Client: This site mixes hydrophobic patches with acidic and basic side chains, across helices and a strand. How does a nanobody cover the greasy parts without stranding a charge? The target is a putative plasmid stabilization system protein from Treponema primitia.

Target sequence: MRKIIWAKHGENAFDNILKYIIENSGSINASKVYDEIIGKIELLKSERVTTRKSQELLEIGINDVFEINVKPWKIYYKILNNNKLISIQYILDTRRNIEEVLLNLVIENKI

Starting nanobody: DVQLVESGGGLVQPGGSLRLSCAASESIFGDSSMAWYRQGPGEQRELVAVIIKNGGIAYADSVKGRFTISRDNAKNMVYLLMSNLRPEDTAVYYCNRYYDDPWGQGTQVTVSS

Computed backbone of the complex, before any changes:
Amino acid sequence: MRKIIWAKHGENAFDNILKYIIENSGSINASKVYDEIIGKIELLKSERVTTRKSQELLEIGINDVFEINVKPWKIYYKILNNNKLISIQYILDTRRNIEEVLLNLVIENKI
Amino acid sequence: DVQLVESGGGLVQPGGSLRLSCAASESIFGDSSMAWYRQGPGEQRELVAVIIKNGGIAYADSVKGRFTISRDNAKNMVYLLMSNLRPEDTAVYYCNRYYDDPWGQGTQVTVSS
Repeated sequence: MRKIIWAKHGENAFDNILKYIIENSGSINASKVYDEIIGKIELLKSERVTTRKSQELLEIGINDVFEINVKPWKIYYKILNNNKLISIQYILDTRRNIEEVLLNLVIENKI
Repeated sequence: DVQLVESGGGLVQPGGSLRLSCAASESIFGDSSMAWYRQGPGEQRELVAVIIKNGGIAYADSVKGRFTISRDNAKNMVYLLMSNLRPEDTAVYYCNRYYDDPWGQGTQVTVSS
């Protein structure tokens, strides 16, 4: 099975999402979103599971980032250490401008 | 490499209380969100509570009102105060920082008459 680690900017993105939900929707809803995101990430522990690369990142020359969806969130990850390690890079709210967010992350070396 | 060690579990009667502790080998709690999880026999780990680095706290519906998560950044500790315990709270309890590997050994909580 693959191990899961989190890049710093992935951690920060998850924190920001949970904090936003706690403040606007309450702690029970935040716990549900936490479980949904973690549940999807659990699928990536299987070495046989690989999702599609991010098309938006491919278009700007980043070819090693994959995406997995849990509506309305999109989770970005890398596969490292000869398919033994998943590094969670970022989590994005797809109701926002995906291309603008990703471009800024690349410019700031956050993804 | 941060080591996480859970303690404070034990055997308790329904309605009882326990305080779980999570110690980290390095000072990470002030700059990280921390969570408690639990896993019953043959079950997947489930979130119990999370404390966000900038202050927010969330609880699973099954424990809200009965459990309290807190942290002491100076001591590099996270706590779970469990009150009014029920048999369905029986599980191995783990702390972790975003479901990262590796996990600690956990601490067993058993609620039985």

Consultant: The structures and outcomes here are a model's predictions, and real binding may differ. Numbering runs sequentially along each chain, with no antibody scheme. Every substitution is in the nanobody, and each round is compared with the parent sequence, the best design so far.

Client: What do I52A and Y99R do?

Consultant: Computed binding goes down sharply. In the parent, I52 in CDR2 rests on target D15 and L18, and Y99 in CDR3 on target I38 and E42. The variant has no reliable placement, so neither substitution can be singled out.

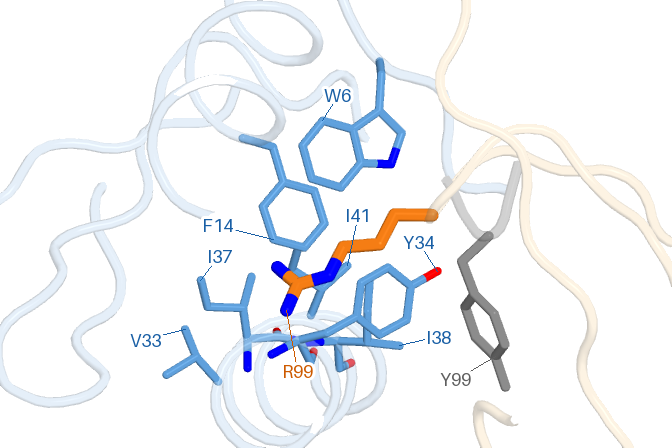
Y99R overlaid on the parent's pose near target Y34 and I38, with the old side chain gray, the new orange and target residues blue. In every panel, a dashed line is a polar contact in that particular model; the text goes by what most predictions agree on, which may be fewer bonds.

Client: And I52D, G56A and Y99N?

Consultant: A large predicted loss. G56 in CDR2 only grazes target I22, while the other substitutions put polar groups beside target L18 and I38. That may be costly, but the model cannot place this variant confidently.

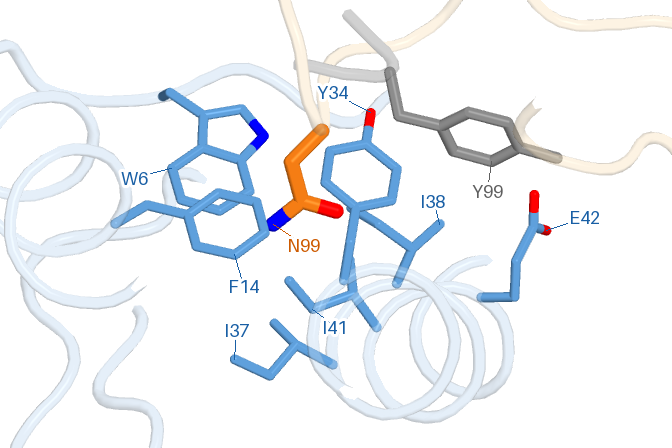
Y99N overlaid on the parent's pose near target I38 and E42.

Client: What about G30S with A58M?

Consultant: Predicted binding is improved, and both carry forward. Position 30 in CDR1 has no steady contact either way. In CDR2, A58 touches target I22 and S27, whereas methionine reaches L18, I22, A30, S31 and Y34. Its flexible, nonpolar chain plausibly suits that patch, though it is not tested alone.

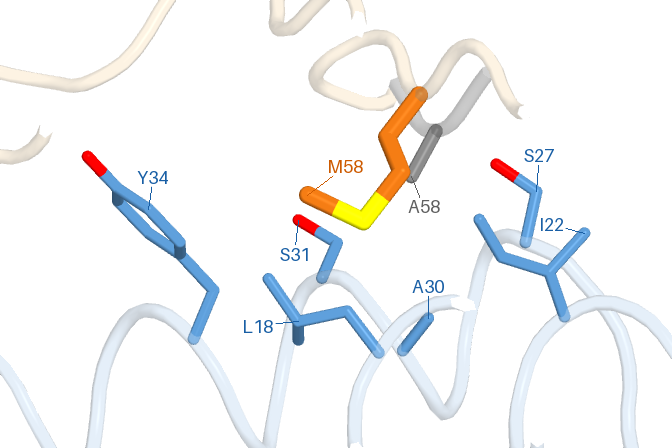
A58M beside target L18, I22 and Y34.

Client: Y59S and Y99H?

Consultant: Predicted binding is unchanged, so the parent stays. Y59 in CDR2 skims the target, while serine makes a backbone hydrogen bond to target S27. Histidine, another polar ring, keeps Y99's packing on target I38 and E42 and its hydrogen bond to E42.

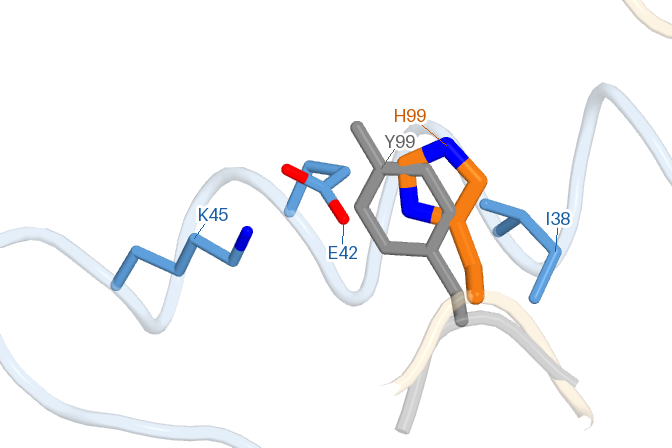
Y99H beside target I38 and E42.

Client: How do N54S and D101H fare?

Consultant: Computed binding goes down. Position 54 in CDR2 loses a backbone hydrogen bond to target K19. D101 in CDR3 lies against target K3 and hydrogen-bonds to the backbone of I4, but histidine lets go of that strand. Binder D31 also loses its salt bridge to target K8.

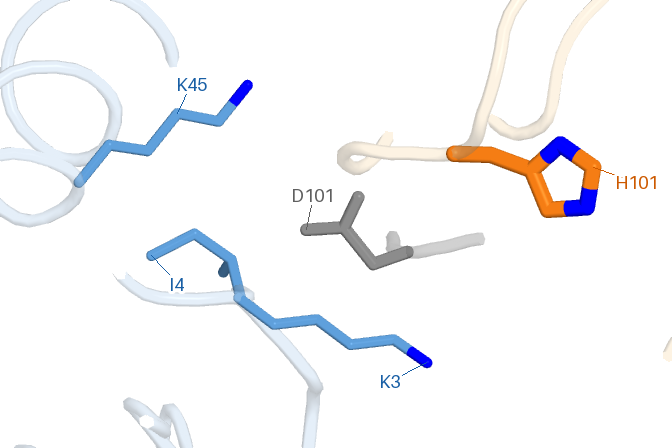
D101H near target K3 and I4.

Client: Suppose we make D31H and S33G in CDR1.

Consultant: There is no clear predicted change. The salt bridge from D31 to target K8 and the hydrogen bond from S33 to target D15 both disappear. Binder S32 gains a hydrogen bond to target E11, which may compensate. The parent is kept.

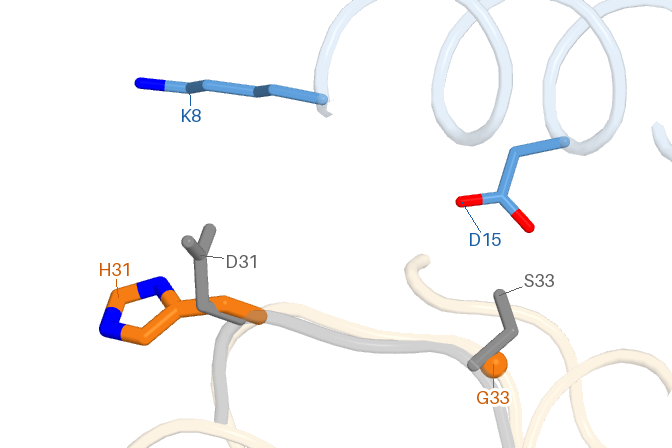
D31H and S33G near target K8 and D15.

Client: What happens with D100E and D101Y?

Consultant: Predicted binding is reduced. D100 in CDR3 leans on target W6 and hydrogen-bonds to its backbone, but here glutamate only brushes the strand. Tyrosine loses D101's hold on target K3 and I4, suggesting that a ring fits poorly there.

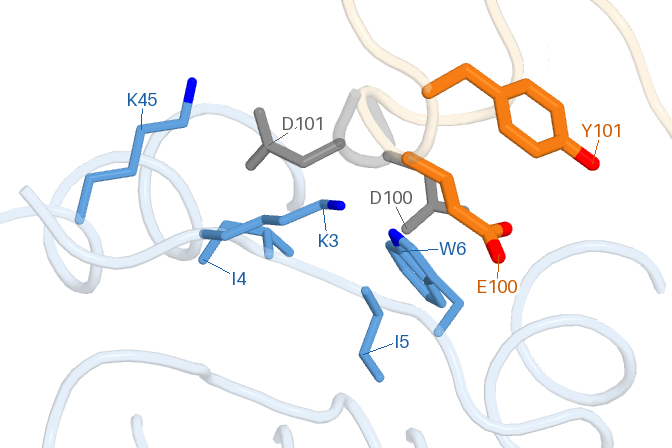
D100E and D101Y along target K3, I4 and W6.

Client: S33N with I52Y?

Consultant: The predicted loss is large, with no dependable pose. S33 and I52 both meet target D15 in the parent, so enlarging them may crowd that helix.

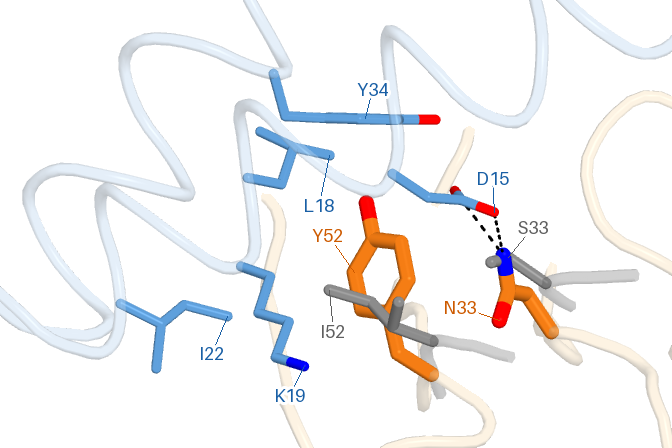
S33N and I52Y near target D15 and L18.

Client: And I52F with N54T?

Consultant: Computed binding falls steeply, and the placement is too uncertain to read. The parent has I52 against target D15 and L18, and N54 bonded to K19. Phenylalanine is hydrophobic like isoleucine, so ring shape is a possible problem, although threonine could contribute.

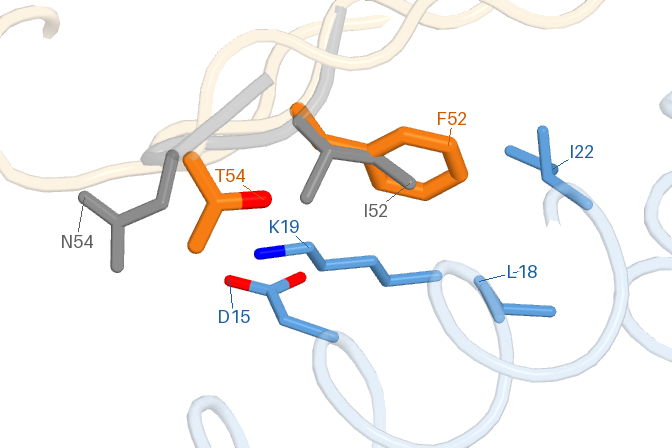
I52F and N54T near target D15, L18 and K19.

Client: What of Y98K and Y99W in CDR3?

Consultant: Predicted binding is reduced. Y98 spreads across target W6, F14, D15, L18 and Y34, with hydrogen bonds to W6 and D15. Lysine retains packing only on F14 and forms a salt bridge with D15. Tryptophan preserves Y99's contacts, so losing the ring at 98 looks the likelier cause.

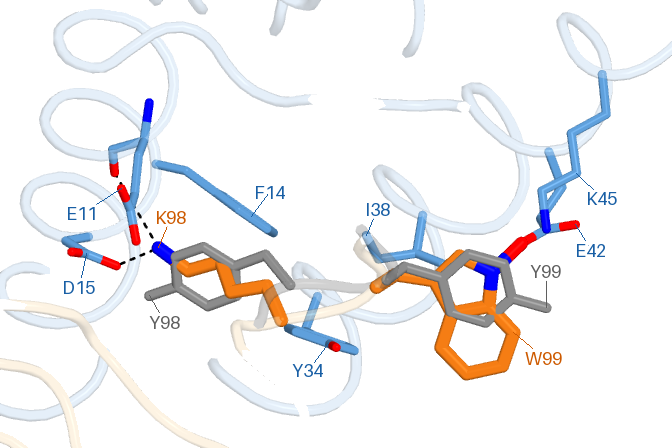
Y98K and Y99W near target F14, D15 and I38.

Client: How about M58A with Y99W?

Consultant: Computed binding holds about level, and the parent stays. Tryptophan again keeps target I38 and E42. Alanine retreats to target I22 and S27, while binder Y59 gains a backbone hydrogen bond to target S31. Methionine's wider coverage therefore seems dispensable in this combination.

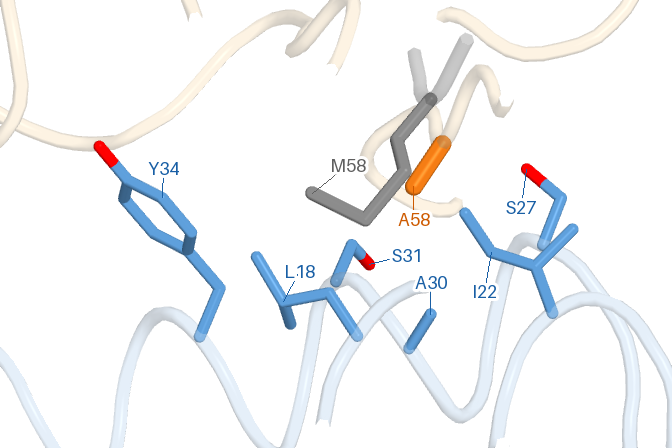
M58A near target I22 and S27.

Client: D31Y and Y99T?

Consultant: A predicted loss. Tyrosine gives up D31's bonds to target K8, and threonine scarcely reaches target I38 and E42. Since an earlier variant loses the K8 bonds without a net cost, I suspect the shortened side chain at 99.

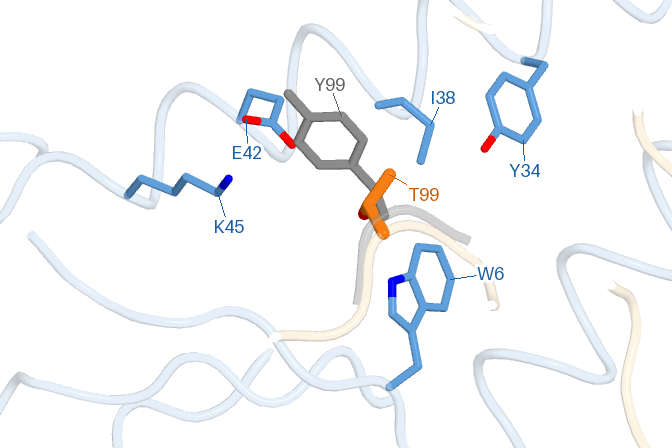
Y99T near target I38 and E42.

Client: What comes of G56L and D100E?

Consultant: Computed binding goes up, and this becomes the parent sequence. Leucine settles on target K19 and I22, where glycine offers almost nothing. Glutamate keeps the hydrogen bond to target W6's backbone and remains near the like-charged E11. The added nonpolar packing probably helps, though the substitutions are not separated.

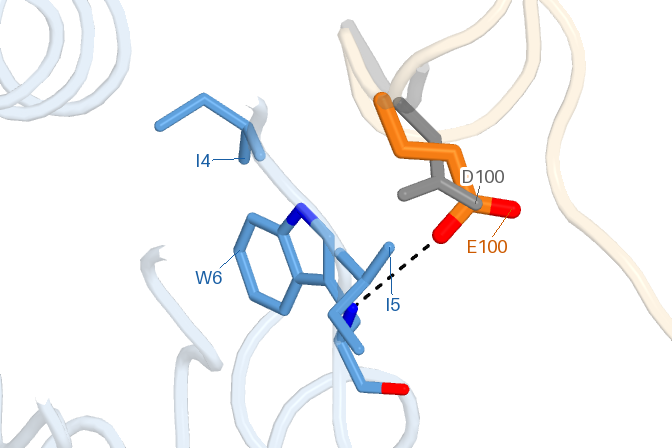
D100E beside target I4, I5 and W6.

Client: S33P, E100D and D101L?

Consultant: Predicted binding is greatly reduced, with no trustworthy pose. Proline cannot donate S33's hydrogen bond to target D15, and leucine lacks D101's polar end for the backbone of target I4. Aspartate at 100 merely restores the starting residue, making it a weaker suspect.

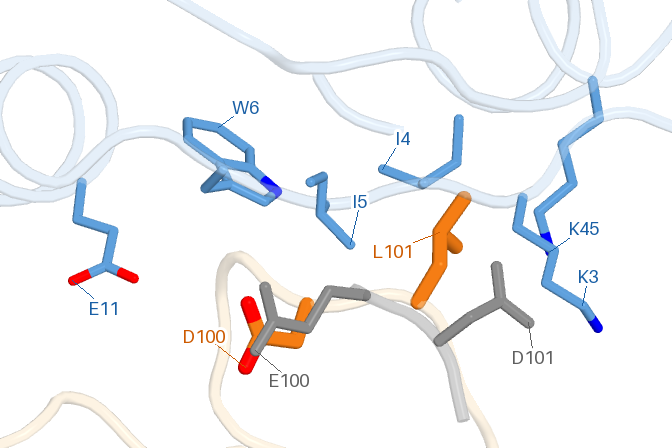
E100D and D101L overlaid on the parent's pose near target K3, I4 and W6.

Client: And L56S, M58I and Y98R?

Consultant: A large predicted loss. Serine gives up leucine's packing on target K19 and I22, and isoleucine misses methionine's contacts with S27 and Y34. Arginine forms salt bridges with target E11 and D15, but these apparently cannot offset the combined changes.

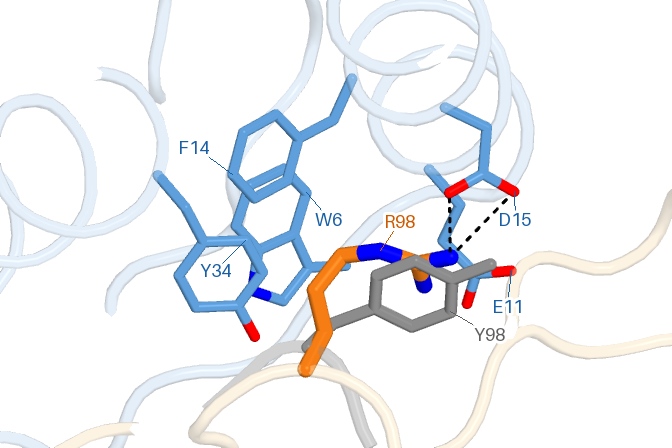
Y98R near target W6, E11 and D15.

Client: What do Y98K and E100R give?

Consultant: Computed binding goes down a long way. Lysine pairs with target D15, and arginine turns the repulsion with target E11 into a salt bridge. However, position 100 loses its hydrogen bond to target W6, and binder D31 its salt bridge to K8. Burying charges may cost more than pairing them repays.

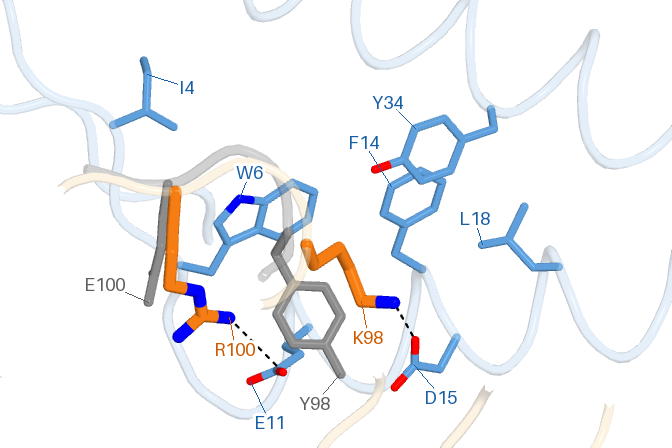
Y98K and E100R near target W6, E11 and D15.

Client: N54S with D101N?

Consultant: Predicted binding is essentially unchanged, so neither is kept. Serine rests on target K19, which N54 now only grazes. Asparagine preserves all of D101's contacts with target K3 and I4, suggesting that size and hydrogen bonding matter more here than charge.

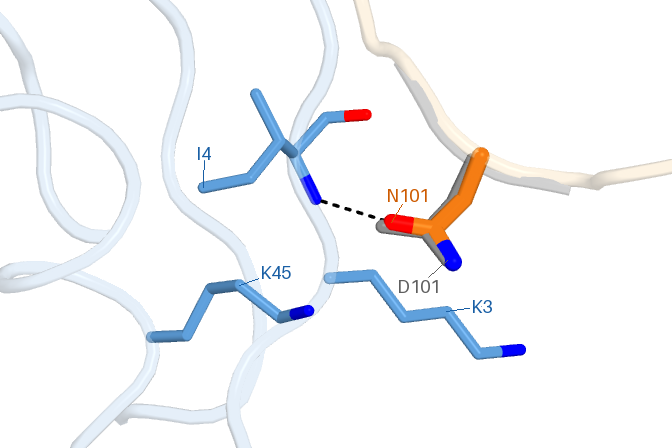
D101N beside target K3 and I4.

Client: I52Y and D101M?

Consultant: The predicted loss is large, and no pose is convincing. A ring again replaces I52 beside target D15 and L18, while methionine removes the polar group facing target I4. Either could be responsible.

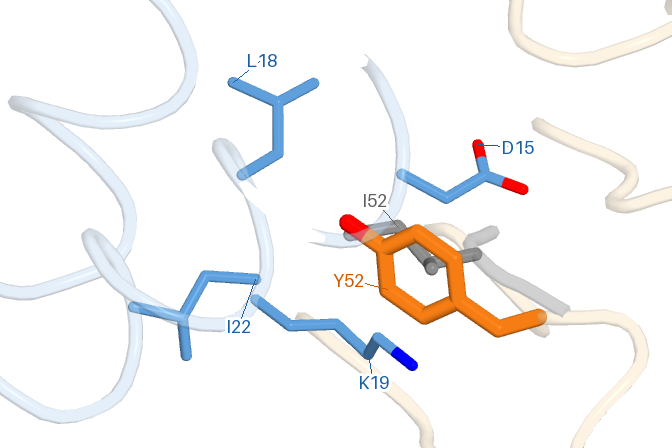
I52Y near target D15 and L18.

Client: What about F29I, I52S and N54D?

Consultant: A predicted gain, and all are kept. None of the new residues touches the target steadily: position 29 in CDR1 stays out of contact, 52 leaves target D15 and L18, and 54 leaves K19. Binder V50 now meets target L18, and Y98 regains F14, but other contacts vanish. The contacts do not really explain this result.

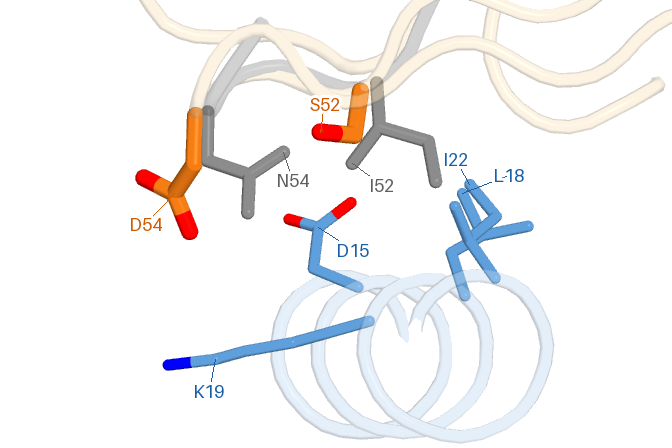
I52S and N54D near target D15, L18 and K19.

Client: Which design comes out best overall?

Consultant: That one, carrying F29I, G30S, I52S, N54D, G56L, A58M and D100E. Its predicted binding is far better than the start's, with a confidently modelled interface.

Its sequence is: DVQLVESGGGLVQPGGSLRLSCAASESIISDSSMAWYRQGPGEQRELVAVISKDGLIMYADSVKGRFTISRDNAKNMVYLLMSNLRPEDTAVYYCNRYYEDPWGQGTQVTVSS

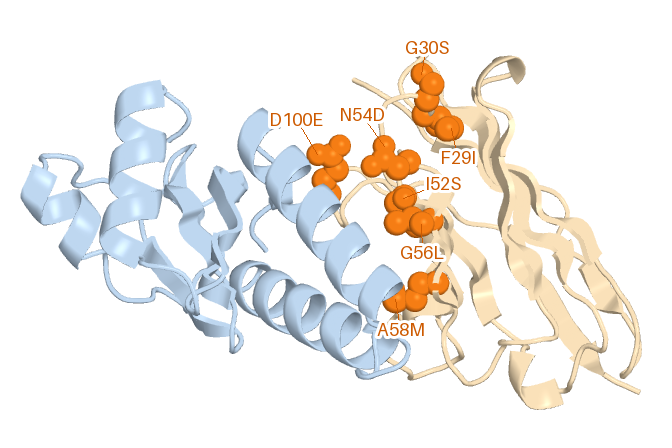
The final complex, with the target pale blue, the binder pale orange and side chains differing from the start as orange spheres.

Client: So what does this target want from a binder?

Consultant: The predictions favor rings in CDR3: tyrosine at 98 against target W6, F14 and D15, and tyrosine, histidine or tryptophan at 99 against I38 and E42. At 101 they favor aspartate or asparagine, compact and polar, to bond to the target's strand.

Nonpolar chains at 56 and 58 cover the patch around target I22, while binder Y37, L47 and V50 meet target Y34. Binder D31, K53 and R97 pair with target K8, D15 and E11 respectively, though the first pairing appears expendable.

The predictions disfavor rings at 52, where serine is accommodated, positive charge at 98, and bulky or greasy residues at 101. Because substitutions always come in groups, these preferences remain inferences.